Scientist: How does a small helical binder grip a surface crowded with lysines? This site on the archaeal divalent-cation tolerance protein CutA mixes flexible, water-loving positive charges with exposed backbone and a few nonpolar patches.

The target sequence is: MGVIIVSTYPDAKSISKVAHHMVEKKLAACVNYTKINSVYFWQGKIHDSGEFLALFKTTSKSKQSLKKEIAKTHPYEVPEIAEIKPDDINIPYLKWLQDSTLKGKPKKRHNSSKS

The starting minibinder, 77 residues long, is: GLKLSAAGREARKKRLVAEGLSRVKNYFRNNGLEPMSDEEIDWFKEQAEETVDDSEDSPNVEEDFFDFVEEMIVLLA

Folding the sequences together gives this model.
Amino acid sequence: MGVIIVSTYPDAKSISKVAHHMVEKKLAACVNYTKINSVYFWQGKIHDSGEFLALFKTTSKSKQSLKKEIAKTHPYEVPEIAEIKPDDINIPYLKWLQDSTLKGKPKKRHNSSKS
Amino acid sequence: GLKLSAAGREARKKRLVAEGLSRVKNYFRNNGLEPMSDEEIDWFKEQAEETVDDSEDSPNVEEDFFDFVEEMIVLLA
Repeated sequence: MGVIIVSTYPDAKSISKVAHHMVEKKLAACVNYTKINSVYFWQGKIHDSGEFLALFKTTSKSKQSLKKEIAKTHPYEVPEIAEIKPDDINIPYLKWLQDSTLKGKPKKRHNSSKS
Repeated sequence: GLKLSAAGREARKKRLVAEGLSRVKNYFRNNGLEPMSDEEIDWFKEQAEETVDDSEDSPNVEEDFFDFVEEMIVLLA
């Protein structure tokens, strides 16, 4: 329940811009990002580079629109855009993801108690 | 997987939305919760239709849809 989209970005400026964009458009509730070291094989040689790992926290409803927008705005020509579905997520956090990404929610239920 | 015609995609969407709504209503009834209001039902149907539309190119349309339904139960209950 809930969805995490994983991608990588070349620098802090690019991921900061994308992160603000996705939160402002309500496509992600939160975007965590951090500097990482990447090691990969390319053209017969091992390469090292600094990149930024990005975790976009969203919902099952919003994930397809989020993935499309990540692809559209991504500075890499062939970016990683990987979907992770947690087996479980604590309910208060899931409600926060939904509250942050859903539009036009109905009024709170009358006389309902929170569970 | 098999590619559906436009009519096939529309029929699948109507079926999924109806089943999703039934599941939410059944959850509420089975747990003694106040029934969904007409406003909540209309809003759920709108969200459900958008979810299916956004997932048309996904190989996992039905699985993704019922993940959405479970998330909506959590939100609305």

Colleague: Its second and third helices supply most of the contacts. Every structure we discuss is computed, and each gain, loss or lack of change is likewise an estimate rather than a measurement.

Scientist: What do the binder mutations Ala6Pro and Ser55Ala do?

Colleague: Predicted affinity is about the same, so the starting design remains the current lead. Position 6 makes no lasting target contact, and position 55 only grazes target Gln64, with or without its hydroxyl.

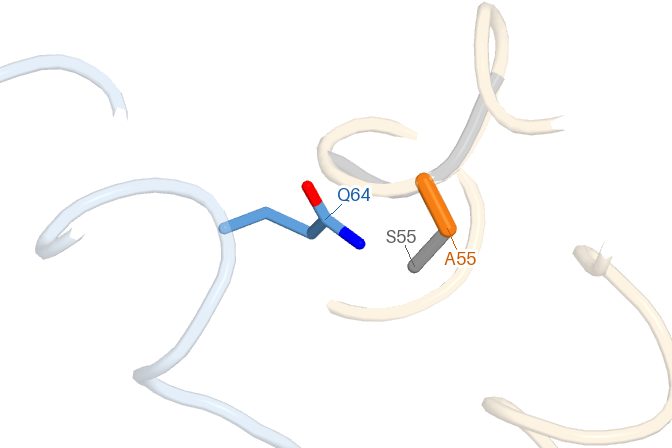
Ser55Ala beside target Gln64, with the old side chain gray, the new one orange and target residues blue. These views use one predicted model apiece and draw its polar contacts as dashes; only those that persist from model to model count as bonds in the text.

Scientist: And Phe28Gln, Trp43Asp and Glu71Tyr?

Colleague: Predicted binding is far weaker. In the lead, Phe28 rests against target Arg109, Trp43 lies along the target loop from Leu102 to Pro106, and Glu71 hydrogen-bonds to target Gly2 and Ser60. The mutant cannot be placed reliably, and no single mutation can be blamed.

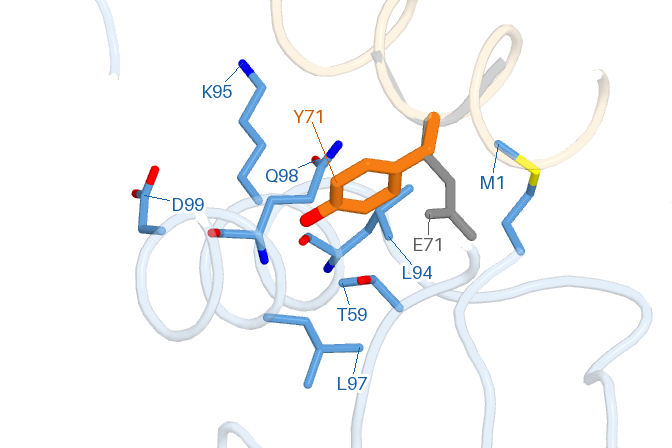
Glu71Tyr laid onto the earlier pose, near target Met1, Thr59, Leu94 and Gln98.

Scientist: What about Glu34Ile with Glu63Ile?

Colleague: The modelled interaction is essentially unchanged. Position 34 bonds to target Arg109 through its backbone, which isoleucine preserves. Glu63's salt bridge to target Lys85 disappears, perhaps cheaply because binder Asp64 and Asp67 also pair with that lysine.

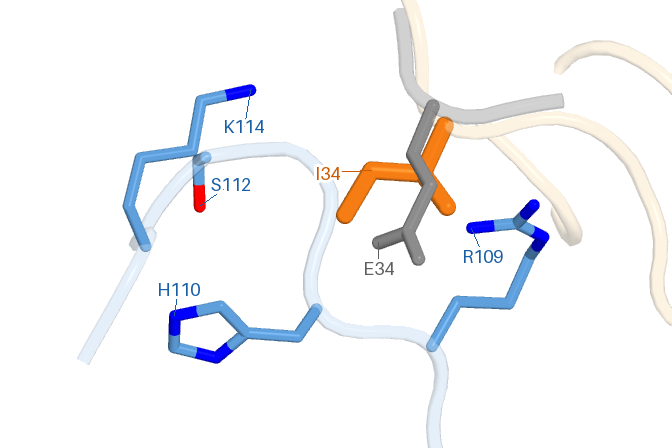
Glu34Ile with target Arg109, His110, Ser112 and Lys114.

Scientist: How do Thr51Ser and Phe68Tyr fare?

Colleague: Predicted affinity decreases sharply. Both original residues press against target Lys61, and the mutant has no dependable placement. Losing a methyl and adding a hydroxyl are small changes, so the fit around that lysine may be exacting.

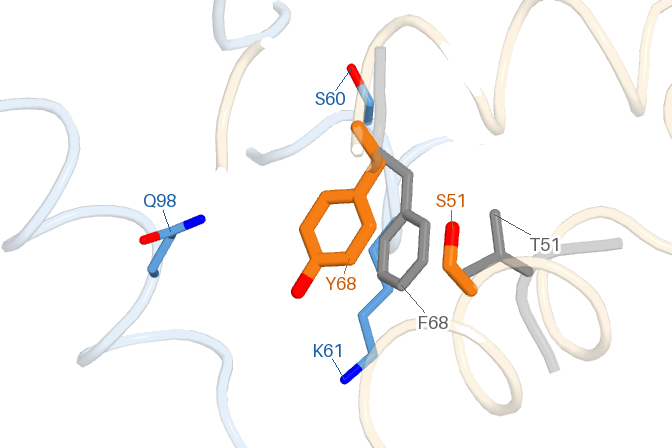
Phe68Tyr and Thr51Ser with target Ser60, Lys61 and Gln98.

Scientist: Suppose we combine Phe68Leu, Glu71Leu and Met72Lys.

Colleague: That is a much poorer predicted binder, with an uncertain binding mode. It gives up the ring against target Lys61 and the carboxylate that bonds to target Gly2 and Ser60. Met72 only brushes target Gln98 and Leu102, but lysine there adds positive charge near an already positive surface.

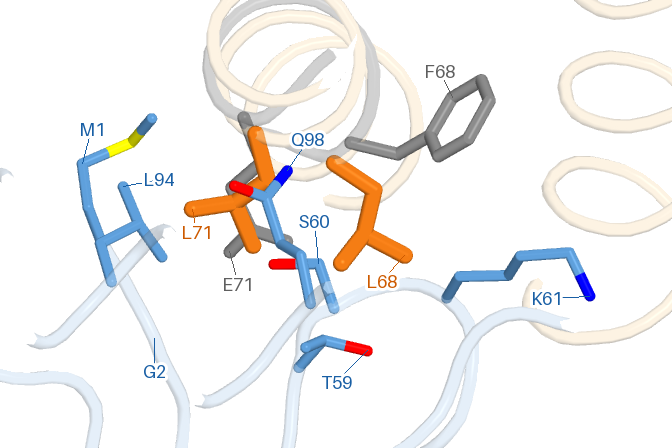
Glu71Leu and Phe68Leu laid onto the earlier pose, near target Gly2, Ser60 and Lys61.

Scientist: And Phe28Trp with Asp67Asn?

Colleague: The pair is predicted to weaken binding. Trp28 leans on target Arg109 as phenylalanine does, while neutral Asn67 loses the salt bridge to target Lys85. That lost charge is the likelier cause, though it isn't isolated.

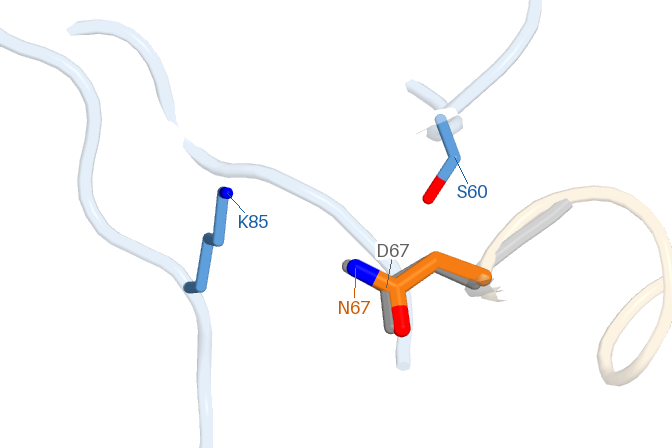
Asp67Asn with target Ser60 and Lys85.

Scientist: What happens with Glu50Asn, Phe68Leu and Met72Gln?

Colleague: The modelled interaction gets far weaker. No trustworthy arrangement emerges, but target Lys61 stands to lose both its charge partner, Glu50, and its aromatic neighbour, Phe68. The more polar residue at 72 may also contribute.

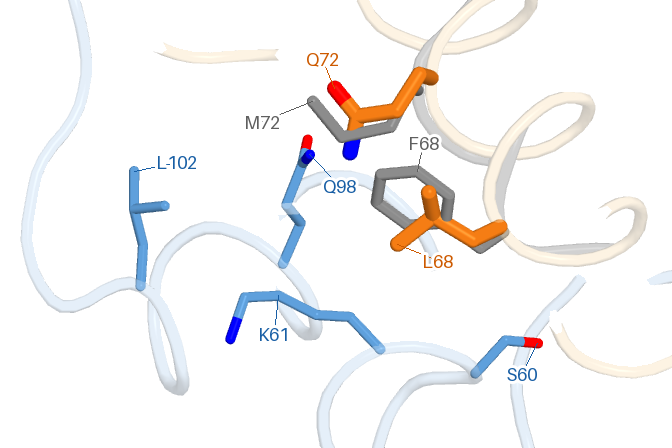
Phe68Leu and Met72Gln with target Ser60, Lys61, Gln98 and Leu102.

Scientist: How about Glu34Asp and Glu71Leu?

Colleague: Predicted affinity decreases greatly, and the complex is poorly defined. Since position 34 tolerates isoleucine, suspicion falls on Glu71Leu. A leucine side chain cannot accept hydrogen bonds from the target backbone at Gly2 and Ser60, or from the Ser60 hydroxyl.

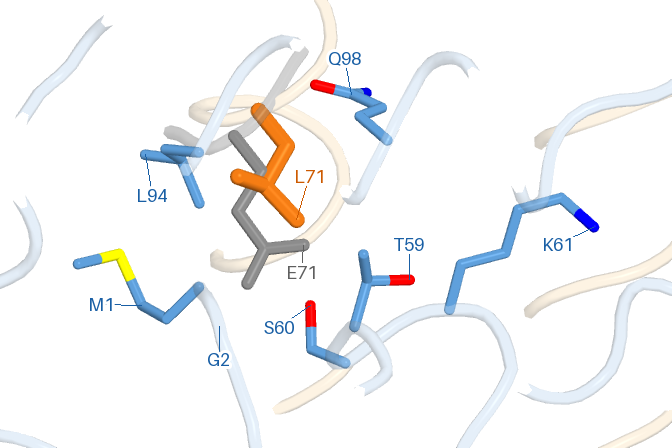
Glu71Leu with target Met1, Gly2, Ser60 and Leu94.

Scientist: What do Gly1Asn and Leu75Tyr give?

Colleague: Predicted binding is far stronger, and this mutant becomes the current lead. Leu75 sits against target Gln98. Tyrosine keeps that contact, reaches target Leu102 and Lys105, and hydrogen-bonds to target Asp99. A broad ring with a polar tip seems to suit this mixed patch. Position 1 has no persistent contact either way, so tyrosine probably explains the gain, but both mutations carry forward.

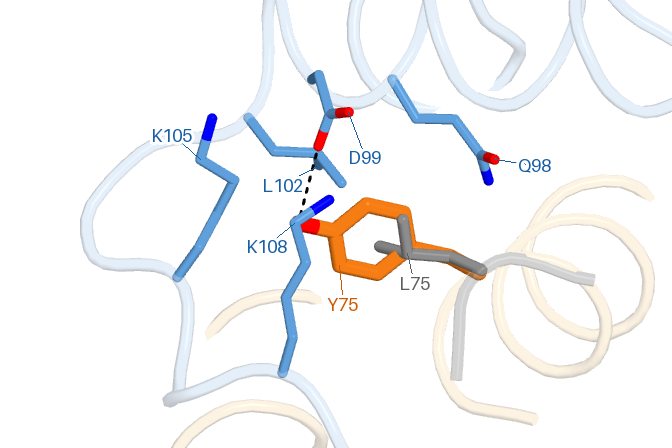
Leu75Tyr with target Gln98, Asp99, Leu102 and Lys105.

Scientist: On that lead, what about Glu50Leu and Phe68Trp?

Colleague: They are predicted to weaken binding greatly. Trp68 still meets target Lys61, but Leu50 loses the salt bridge and hardly reaches it. Binder Asp54 and Asp57 pick up bridges to target Lys61 and Lys68, while binder Trp43 loses its bond to the backbone of target Lys103. The interface may be shifting in a way that new charge pairs cannot offset.

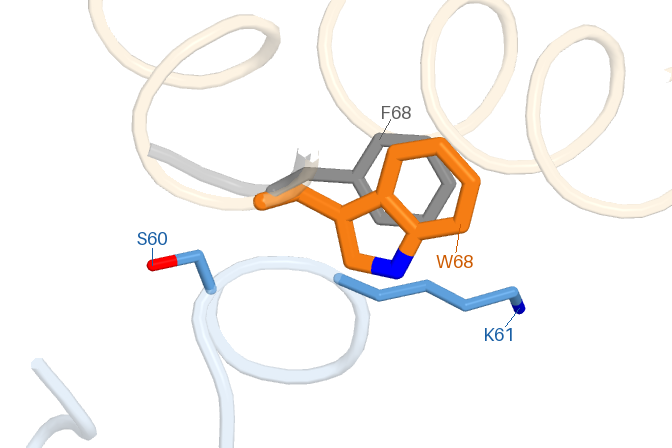
Phe68Trp with target Ser60 and Lys61.

Scientist: And Phe68Asp with Val74Tyr?

Colleague: This mutant is a far poorer predicted binder. Asp68 still touches target Lys61 but forms no salt bridge, despite the opposite charge. Val74's contacts with target Leu94 and Lys95 give way to tyrosine's with Met1, Ile91 and Leu94, and binder Tyr75 loses its bond to target Asp99. Either the missing ring at 68 or the bulk at 74 could be responsible.

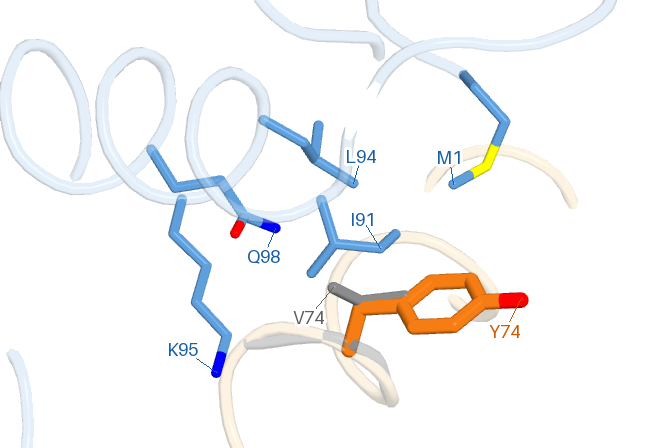
Val74Tyr with target Met1, Ile91, Leu94 and Lys95.

Scientist: What follows from Glu70Arg and Glu71Met?

Colleague: Predicted binding is much weaker. Met71 nestles among target Met1, Thr59, Ser60, Leu94 and Gln98, yet lacks glutamate's side-chain hydrogen bonds, suggesting that filling the space is not enough. Arg70 loses a glancing contact with target Met1, and its reversed charge may hurt too.

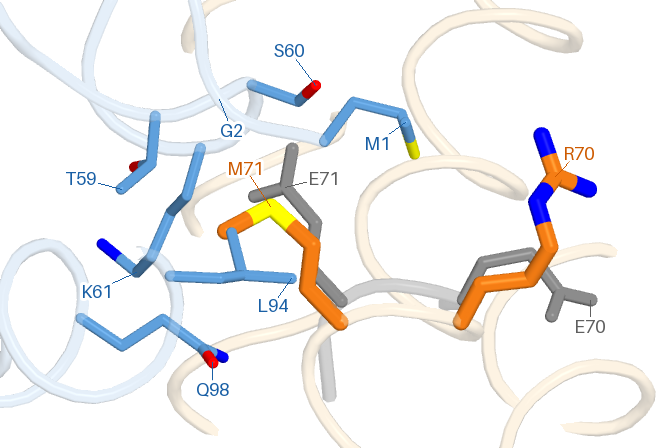
Glu71Met and Glu70Arg with target Met1, Gly2, Ser60 and Leu94.

Scientist: Consider Trp43Asp, Thr51Trp and Tyr75Ser.

Colleague: Predicted affinity decreases steeply, and the binder's position becomes uncertain. Both rings that contact target Leu102 and Lys105 are gone, and a bulky one appears at 51, where threonine only skims target Lys61 in this lead. Their shares cannot be separated.

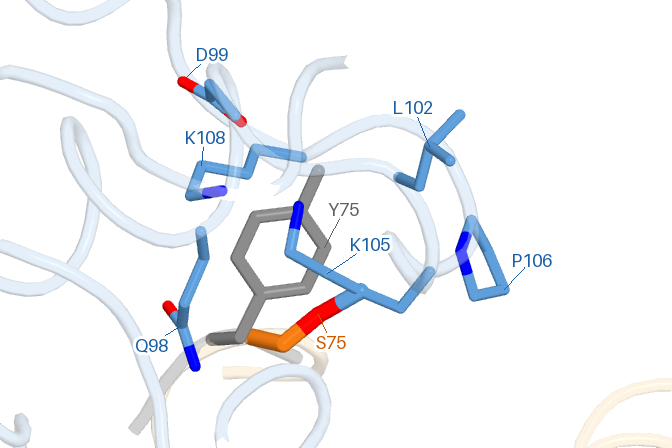
Tyr75Ser with target Gln98, Asp99, Leu102, Lys105 and Pro106.

Scientist: What about Arg9Lys and Lys25Glu?

Colleague: Predicted binding holds roughly steady, so neither is kept. Both lie on the binder's first helix, without stable target contact before or after. Extra negative charge seems to offer little without a partner.

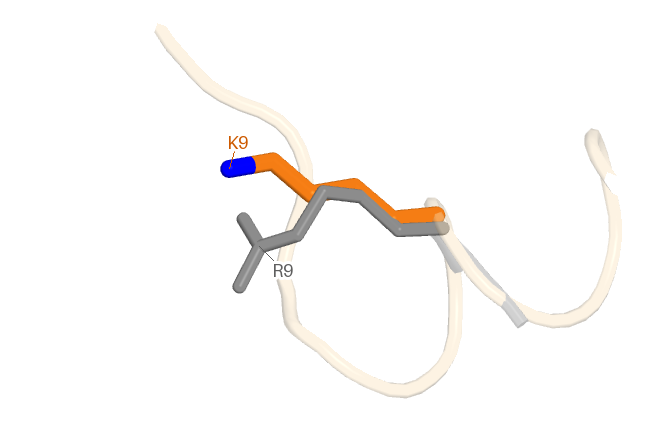
Arg9Lys, with no target residue near enough to draw.

Scientist: And Glu34Trp with Tyr75Ser?

Colleague: The modelled interaction gets much weaker. Ser75 hydrogen-bonds to target Lys105, but lacks tyrosine's packing and its bond to target Asp99. That plausibly explains much of the drop, although Trp34 also trades the backbone bond to target Arg109 for contact with Lys114.

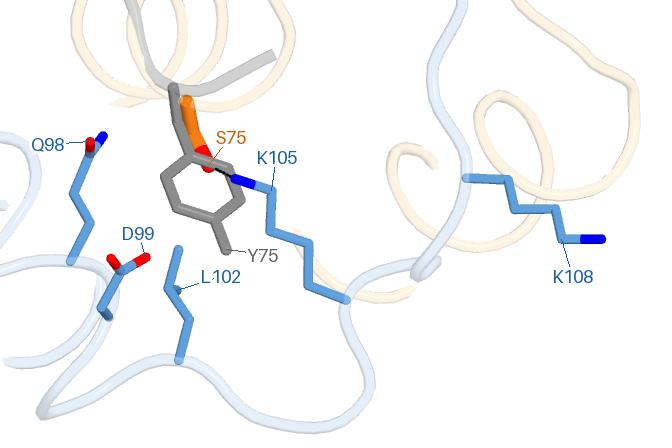
Tyr75Ser with target Gln98, Asp99, Leu102 and Lys105.

Scientist: How do Asp64Glu, Asp67Phe and Tyr75Leu compare with the lead?

Colleague: They make a much poorer predicted binder, with no settled placement. In the lead, Asp64 pairs with target Lys63 and Lys85, and Asp67 with Lys85. Leucine at 75 presumably forfeits tyrosine's extra contacts, but the starting design docks with it, so lengthening one acid or removing the other probably adds damage.

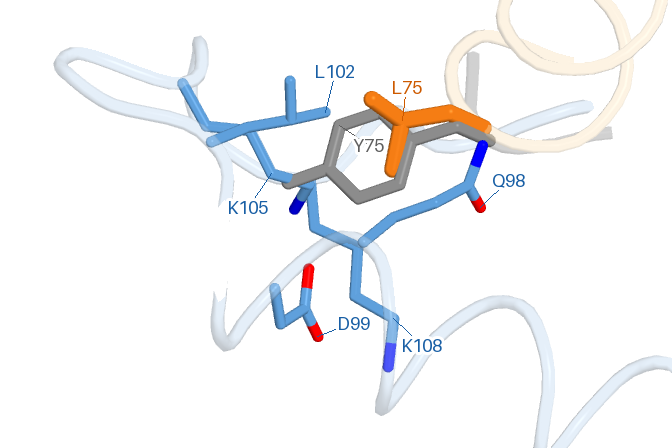
Tyr75Leu with target Gln98, Asp99, Leu102 and Lys105.

Scientist: What do Gly8Glu, Arg23Gln and Gln47Leu do?

Colleague: Predicted affinity increases, and all three pass into the current lead. Like glutamine, Leu47 lies against target Lys61, and it may better suit the lysine's hydrocarbon stem. Binder Glu50 now packs there too, though Tyr75 loses contact with target Leu102. Positions 8 and 23 have no regular target partner, but could help through helix stability or a more negative overall charge.

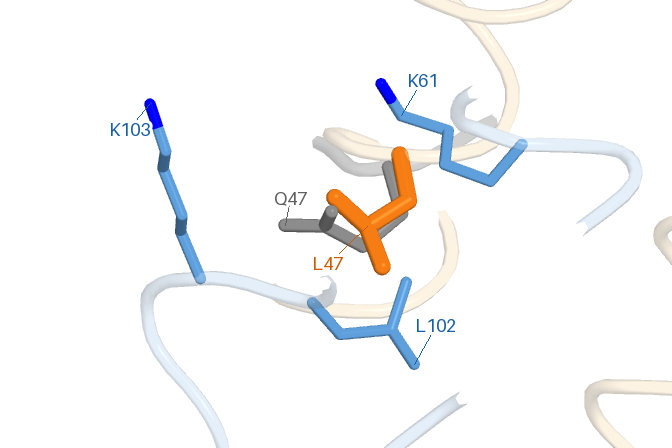
Gln47Leu with target Lys61, Leu102 and Lys103.

Scientist: From there, what about Leu47Gln, Val74Leu and Tyr75Ile?

Colleague: Together they are predicted to weaken binding severely. Gln47 still meets target Lys61, but binder Glu50 stops packing there. Leu74 keeps target Leu94 and loses Lys95. Ile75 touches target Gln98 and Leu102 but loses Lys105 and the Asp99 bond. Binder Glu71 also shifts a hydrogen bond from target Gly2 to Met1, so several disturbances may add up.

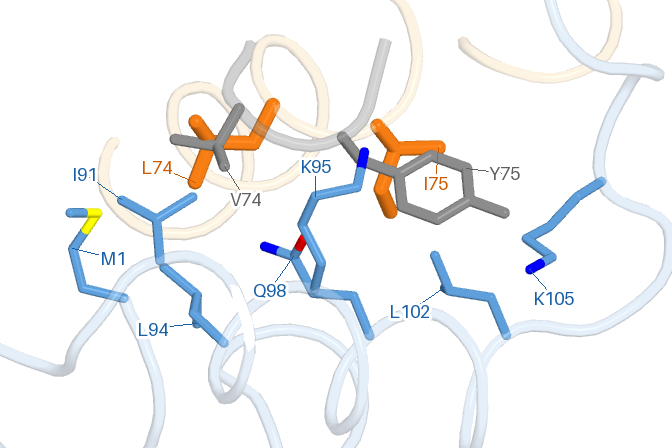
Val74Leu and Tyr75Ile with target Leu94, Lys95, Gln98, Leu102 and Lys105.

Scientist: Which design comes out best overall?

Colleague: The one carrying Gly1Asn, Gly8Glu, Arg23Gln, Gln47Leu and Leu75Tyr. Its predicted binding is far stronger than the starting design's, and its interface is modelled with confidence.

Its sequence is: NLKLSAAEREARKKRLVAEGLSQVKNYFRNNGLEPMSDEEIDWFKELAEETVDDSEDSPNVEEDFFDFVEEMIVYLA

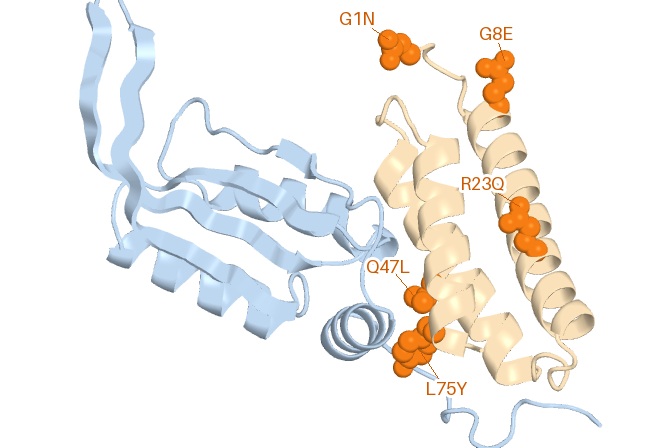
The final complex, with the target pale blue, the binder pale orange and side chains that differ from the start as orange spheres.

Scientist: So what does this target want from a binder?

Colleague: The predictions favor acids with specific partners. Binder Glu71 accepts hydrogen bonds from target Gly2 and Ser60, Glu50 pairs with target Lys61, and Asp64 and Asp67 serve the target's Lys63 and Lys85 patch. They also favor nonpolar cover for target Lys61 from Phe68 and probably Leu47, and a compact Val74 against target Leu94 and Lys95. Along the target loop around Lys105 they prefer aromatics that can hydrogen-bond: Trp43 to the backbone, and Tyr75 to nearby Asp99.

Binder positions 6, 9, 25, 55 and 63 look tolerant of the substitutions tried, as does 34 when its backbone bond survives. Because the mutations come in groups, each preference is an inference. Still, the predictions argue against removing the carboxylate at 50, 67 or 71, replacing Phe68 even with another aromatic, enlarging Val74, or giving up the rings at 43 and 75.